# Editing a nanobody against an Actinobacillus LysR family regulator

The target, a LysR family transcriptional regulator from Actinobacillus (possibly one domain of it): METVKALLILGKVLDAGNMSQVARELGISSSAVSQHIRQLEKHYGIRVLNRTTRKISPTEAGQILWQGAKEIEHALVSNISTKSDRSSNRF

The starting nanobody, numbered sequentially along the chain: QVQLQESGGGLVQPGGSLRLSCAASGDVFFLINSGWYRQSPGKQRELVATISDFGDTEHVYSVKGRFTISRENAKNAWYLQMNSLKPEDTGVYYCHARDISGRESWGQGTQVTVSS

This is the structural model for those sequences.
């Protein structure tokens, strides 16, 4: 559950190329943004951002998760209907 | 949608204490930031304190050391402990939340009046 939030935050960070911008948009500290990303890395046992560069850049695993984050974000935004409840069951 | 309900406001003498509570319901899983704002008559709504889902807190300078925000994740609730209240703390206090998409939710507001 927390993993999904952390994945979405990773996607936002990579889209913006800037942790401080994402922190401002979400109303949390840059440290909290970093903590979400570290939590994701710990959960999967991987690194998603390159440690040796000043610029934000994804590792190979980070690139895959970035794509997954975009797909999840798109699905959440696209599913706005209040589902006409019995008609929703026809799907 | 997230629905927020405040409680705990009231009338108190200078130097007194109040504890505000906010209960959140609805789509609460994606909340990333929770907080309290206040509005004095004739003024704009201003931030008082925030708490992240990791427990990081921020308080505006005028309330540091007197007010403490806290969060109870199991209840989807957060609180504002207000100590050493001053007349200038008088106002309507609103609980506030922001989700991962940047959407904001507001409570109805609860009146806090600090008067002798």

All structures and binding effects here are computed, and would need confirming by experiment.

## 1. What does S52→K do?

The binder's S52, in CDR2, rests against the target's I28. With lysine there, the candidate badly underperforms the starting design in silico, and no reliable binding mode emerges. A long, positive side chain may be hard to fit beside I28. The starting design remains the reference.

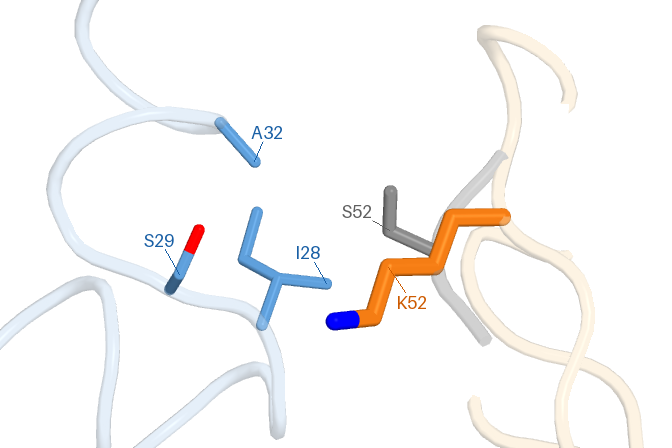
S52→K near the target's I28, S29 and A32, with the old side chain gray, the new one orange and target residues blue. Each close-up shows one of several predicted models, with close polar atoms joined by dashes; the text follows the consensus of the predictions, so the two can differ.

## 2. How does D56→R fare?

The binder's D56, also in CDR2, only grazes the target's S29 and A32. The edit is predicted to be deleterious and is dropped. The complex is too uncertain to show whether arginine's length or its charge matters.

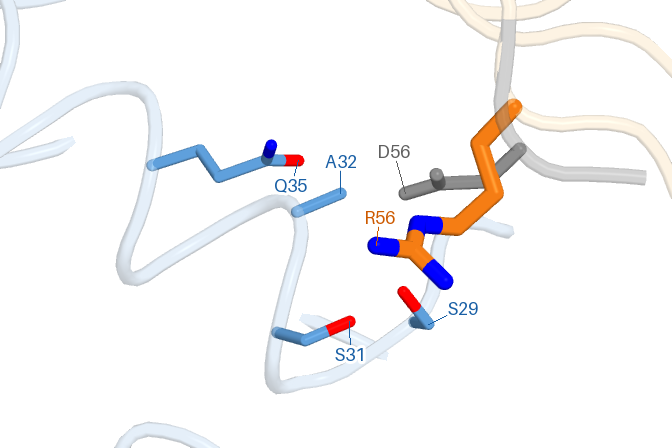
D56→R with the target's S29, S31, A32 and Q35.

## 3. What happens with F29→A/I32→V/D56→R?

In the binder's CDR1, F29 lies against the target's M1, and I32 against its K5, L26, I28 and H36. D56 skims the target's S29 and A32. This candidate outperforms the reference by a wide margin in silico and replaces it.

A29 just brushes the target's M1 and K5, V32 keeps K5 and L26, and R56 packs against S31 and A32 while hydrogen bonding to S31 and Q35. The binder's F30 also gains the target's M1 and V4. Since D56→R alone underperforms, one or both smaller CDR1 side chains may let the loops settle where arginine is useful.

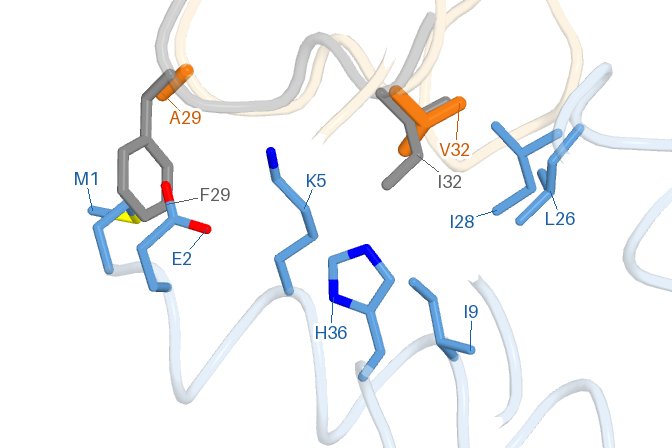
I32→V and F29→A with target residues including M1, K5, L26, I28 and H36.

## 4. What is the effect of F30→I?

The binder's F30 covers a nonpolar patch formed by the target's M1, V4 and L8. Isoleucine underperforms in silico, so phenylalanine stays. I30 makes no lasting contact with the target, which suggests that a hydrophobic side chain also needs the ring's reach here.

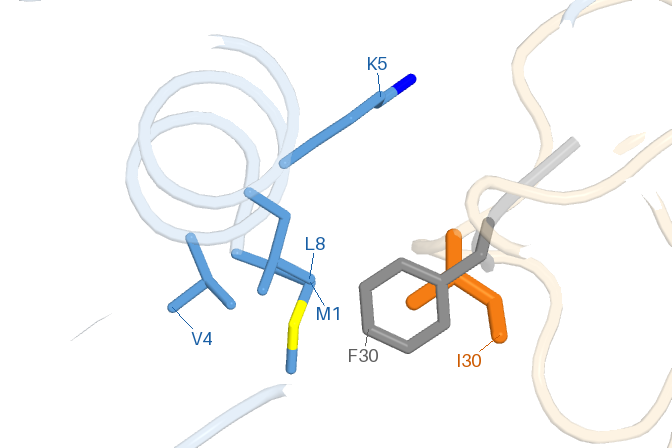
F30→I with the target's M1, V4, K5 and L8.

## 5. Where does F30→H/N33→P/S101→A lead?

The binder's F30 sits on the target's M1, V4 and L8, N33 hydrogen bonds to the backbone of its G27, and S101 in CDR3 grazes its K12. The combination is predicted to be strongly deleterious and is discarded. The nanobody cannot be placed with confidence. Histidine is more polar than phenylalanine, and proline lacks asparagine's amide and constrains the loop, but no single edit can be blamed.

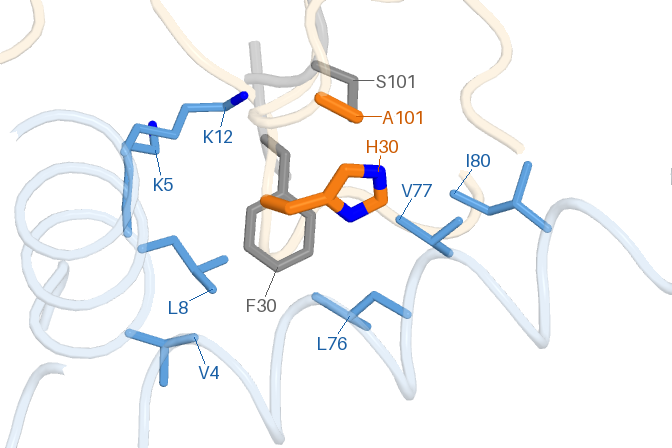
F30→H and S101→A with target residues including V4, K5, L8, K12 and L76.

## 6. What comes of L31→Q?

The binder's L31 hydrogen bonds through its backbone to the target's K5. Glutamine underperforms severely in silico, leaving the reference unchanged, and yields no dependable complex. The contacts do not explain this, since glutamine has the same backbone. Leucine may help shape CDR1.

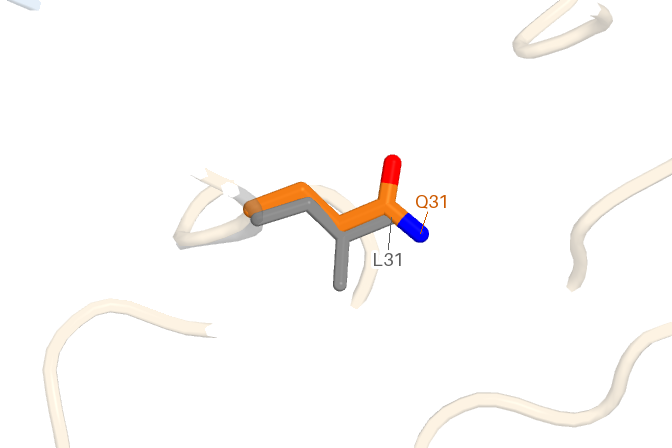
L31→Q, with no target residue close enough to be drawn.

## 7. What does F54→H change?

The binder's F54, in CDR2, lies along a target helix at Q35, H36 and Q39. This edit is predicted to be highly deleterious and is not kept.

H54 touches the same residues and adds hydrogen bonds to H36 and Q39. Meanwhile, the binder's R56 loses its bond to the target's Q35, and D53 stops packing against H36. Polar groups must shed water to pair up, so the new bonds may not make up for losing a larger, nonpolar ring.

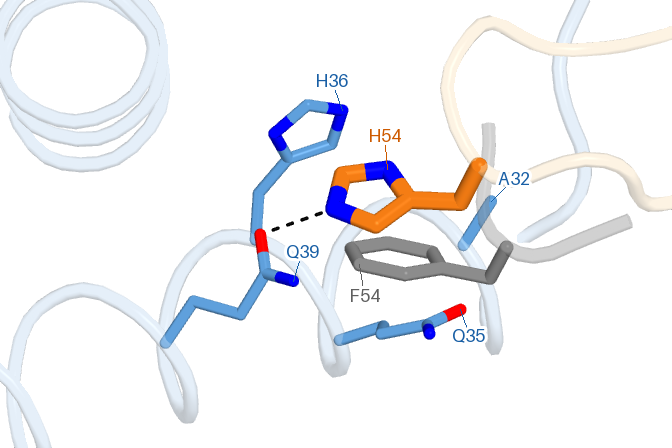
F54→H with the target's A32, Q35, H36 and Q39.

## 8. How does F30→V/F54→T/G102→M compare?

The binder's F30 contacts the target's M1, V4 and L8, and F54 its Q35, H36 and Q39. G102 in CDR3 lightly touches the target's E25 and L26. In silico, the candidate underperforms by a large margin and is set aside. Its position on the target is unresolved. Losing both rings is a plausible cause, although methionine could also crowd the space around G102.

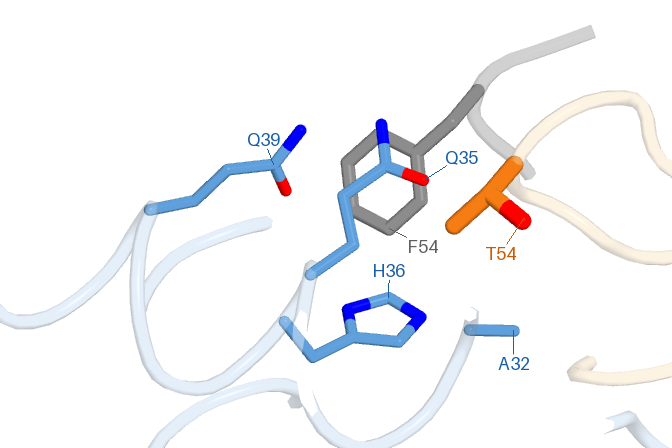
F54→T with the target's A32, Q35, H36 and Q39.

## 9. What follows from V32→S?

The binder's V32 nestles against the target's K5 and L26. Serine is predicted to be deleterious, and valine is retained. S32 still touches L26 and hydrogen bonds to its backbone, but leaves K5, while the binder's I100 loses the target's I9. Nonpolar packing seems to be worth more here than the added bond.

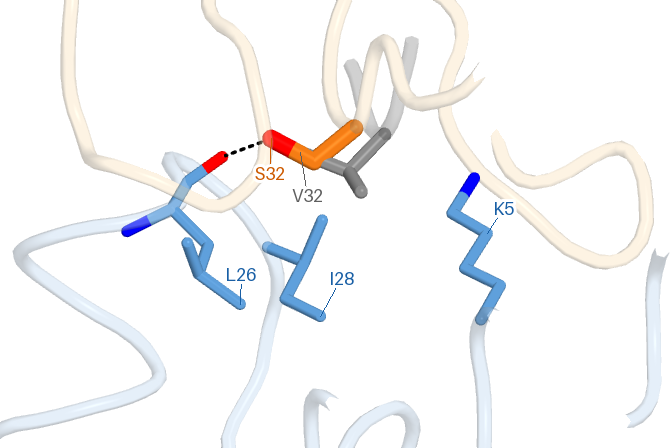
V32→S with the target's K5, L26 and I28.

## 10. How does F54→L perform?

The ring of the binder's F54 spans the target's Q35, H36 and Q39. The leucine candidate greatly underperforms in silico and goes no further. L54 reaches the same residues, though the binder's D53 no longer packs against H36. Taken with the histidine result, this suggests the site favors a side chain that is both flat and nonpolar.

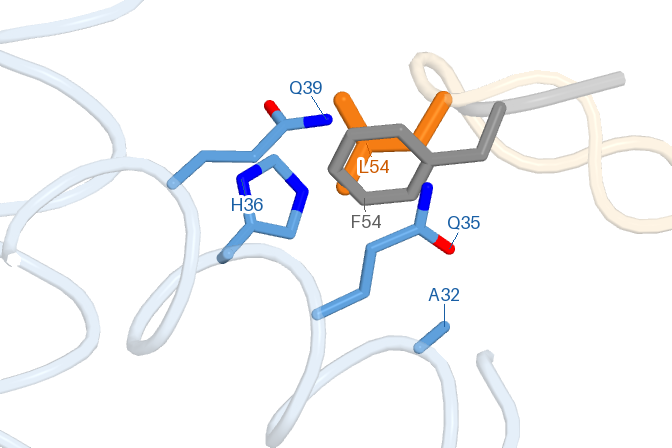
F54→L with the target's A32, Q35, H36 and Q39.

## 11. What results from V32→F/D53→A/R56→A?

The binder's V32 touches the target's K5 and L26. D53 forms a salt bridge with the target's K5 and a hydrogen bond with H36, despite lying near the negative E2. R56 bonds to the target's S31 and Q35.

Together the edits are predicted to be severely deleterious, so the reference holds. No convincing arrangement of the two proteins appears. The alanines remove much of CDR2's polar bonding and phenylalanine may be too bulky, but their effects cannot be separated.

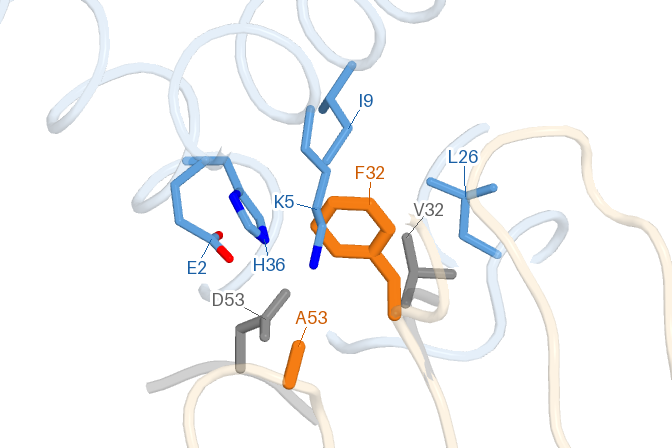
V32→F and D53→A, laid onto the reference's pose, with the target's E2, K5, I9, L26 and H36.

## 12. What does S52→D bring?

In the current reference, the binder's S52 makes only glancing contact with the target's I28. Aspartate outperforms serine in silico, and this candidate becomes the reference.

D52 just brushes the target's I28 and A32. The binder's F54 gains packing against A32, while R56 loses its hydrogen bond to S31. These small shifts do not clearly explain the gain. A short, negative side chain may help position CDR2, which would also fit the earlier result with lysine.

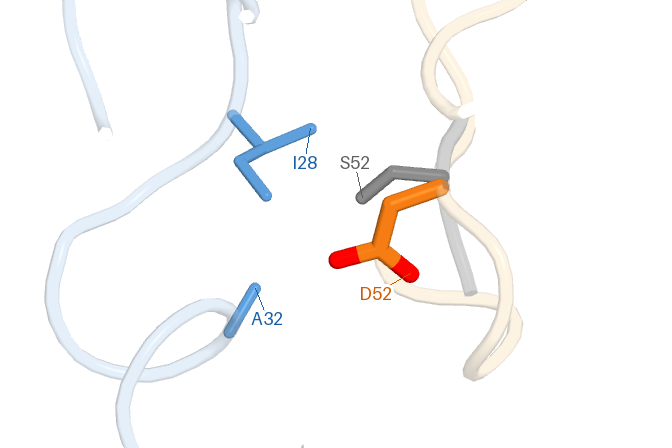
S52→D with the target's I28 and A32.

## 13. What about S101→T?

The binder's S101 has only marginal contact with the target's K12. The edit is predicted to be neutral and is not adopted. T101 grazes K12 in the same way, so the extra methyl group probably has little to act on.

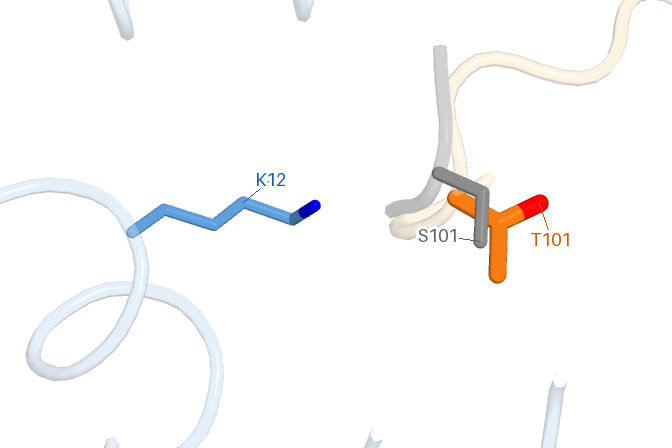
S101→T with the target's K12.

## 14. How does F30→D/D52→M/R56→Q turn out?

The binder's F30 now rests on the target's V4, L8 and L76, and D52 skims its I28 and A32. R56 touches the target's S31 and bonds to Q35, close to the like-charged R38. This candidate markedly underperforms in silico and is left behind.

D30 holds no stable contact, M52 packs against the target's I28, S29 and A32, and Q56 keeps the bond to Q35. Replacing a ring with a charge at a nonpolar patch is a likely cost, though it is not tested alone.

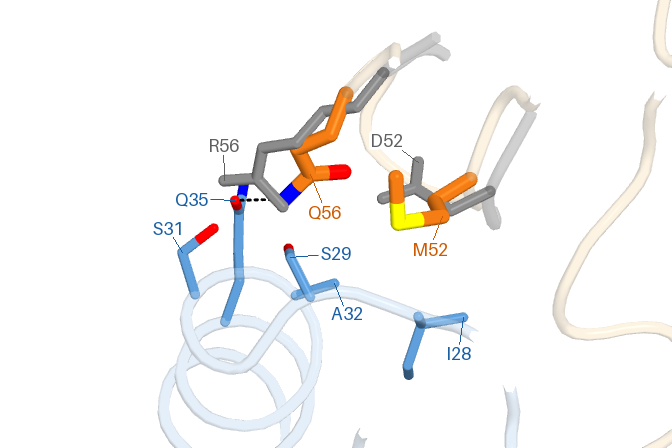
R56→Q and D52→M with the target's I28, S29, S31, A32 and Q35.

## 15. What does N33→T/D52→N/I100→D yield?

The binder's N33 bonds to the backbone of the target's G27, and D52 lightly touches its I28 and A32. I100 in CDR3 packs against the target's L8, I9 and K12, with a backbone hydrogen bond to K12. The prediction is strongly deleterious, and none of these edits carries forward. The modelled complex is unreliable. Aspartate probably suits L8 and I9 poorly, but the other edits may contribute.

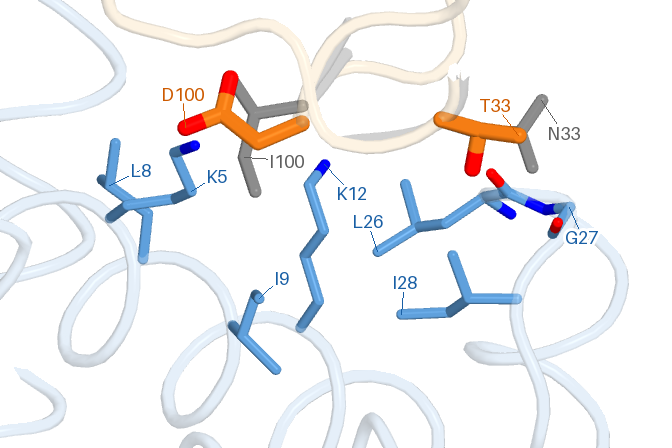
I100→D and N33→T, laid onto the reference's pose, with target residues including L8, I9, K12 and G27.

## 16. What happens with N33→P/F54→N/R98→Q?

The binder's N33 bonds to the target's G27, F54 covers its A32, Q35, H36 and Q39, and R98 in CDR3 leans on its L26. Underperforming heavily in silico, the candidate does not displace the reference. It has no well-defined placement. Losing F54 might be enough, given the single edits there, but the three effects are entangled.

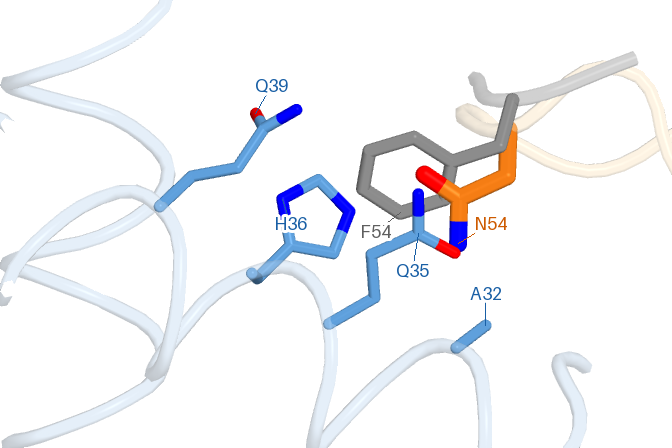
F54→N, laid onto the reference's pose, with the target's A32, Q35, H36 and Q39.

## 17. How does V32→L fare?

The binder's V32 sits against the target's K5 and L26. Leucine is predicted to be deleterious, so valine stays. L32 keeps both contacts and adds the target's I9, so lost contacts are not the explanation. As serine also underperforms, valine's compact, branched, nonpolar shape may simply fit better.

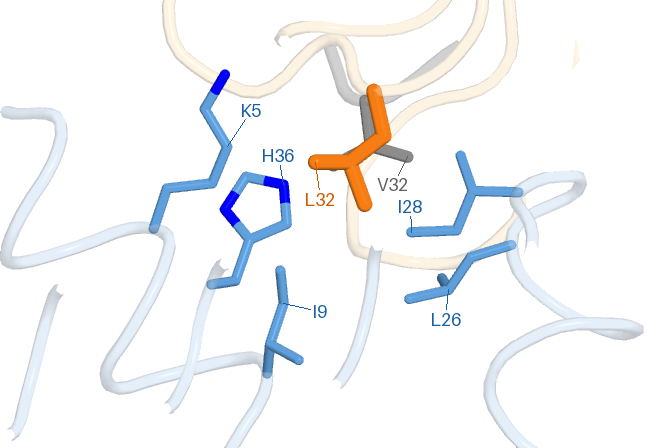
V32→L with the target's K5, I9, L26, I28 and H36.

## 18. What is the effect of I100→W?

The binder's I100 lies on the target's L8, I9 and K12 and makes a backbone hydrogen bond to K12. Tryptophan outperforms it in silico, making this candidate the reference.

W100 packs against the target's L8, K12 and E73, giving up I9 and the hydrogen bond. The binder's N33 gains the target's I28, and F30 loses V4. The broad indole ring probably compensates by covering L8 and the carbon chains of K12 and E73.

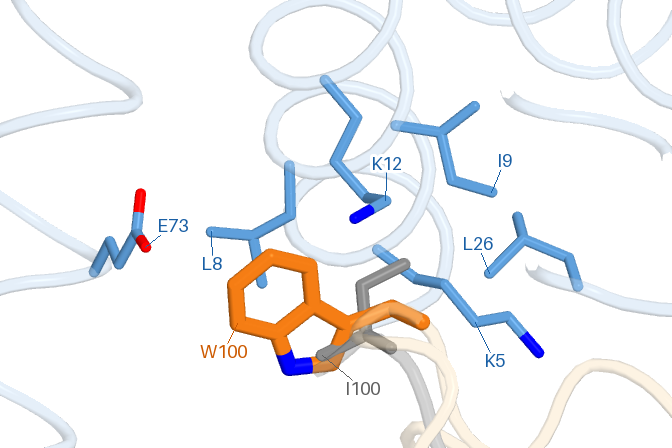
I100→W with target residues including L8, I9, K12 and E73.

## What does this target want from a binder?

The best design carries F29→A/I32→V/S52→D/D56→R/I100→W. It far outperforms the starting nanobody in silico, with a confidently predicted interface.

Its sequence: QVQLQESGGGLVQPGGSLRLSCAASGDVAFLVNSGWYRQSPGKQRELVATIDDFGRTEHVYSVKGRFTISRENAKNAWYLQMNSLKPEDTGVYYCHARDWSGRESWGQGTQVTVSS

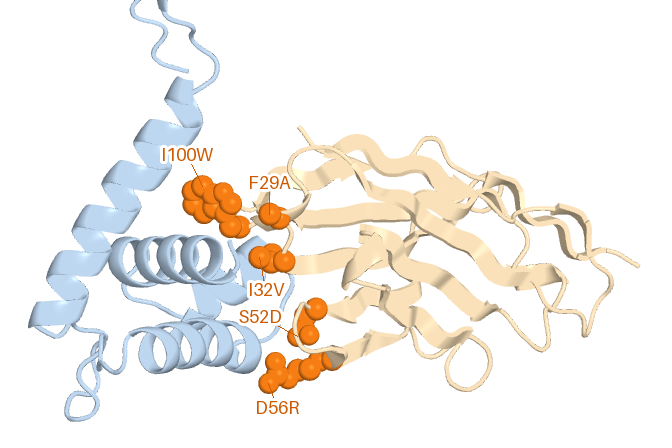
The final complex, with the target pale blue, the binder pale orange and the side chains that differ from the start as orange spheres.

The predictions favor large aromatic side chains at three binder positions: F30 on the target's M1, L8 and L76, F54 along its A32, Q35, H36 and Q39, and W100 across its L8, K12 and E73. They also favor a compact valine at binder position 32, against the target's K5 and L26, leucine at 31 and aspartate at 52.

Polar contacts complete the modelled interface. The binder's D53 pairs with the target's K5 and H36, N33 with the backbone of L26 and G27, and R56 with Q35. D53 and N33 are never edited alone, so their importance is less certain, and R56 appears in an improvement only alongside A29 and V32.

The predictions argue against replacing the binder's F30 or F54 with smaller side chains, and against lysine at 52, glutamine at 31, or serine or leucine at 32. At positions 32 and 54, a new hydrogen bond does not compensate in silico for giving up a well-fitted nonpolar side chain.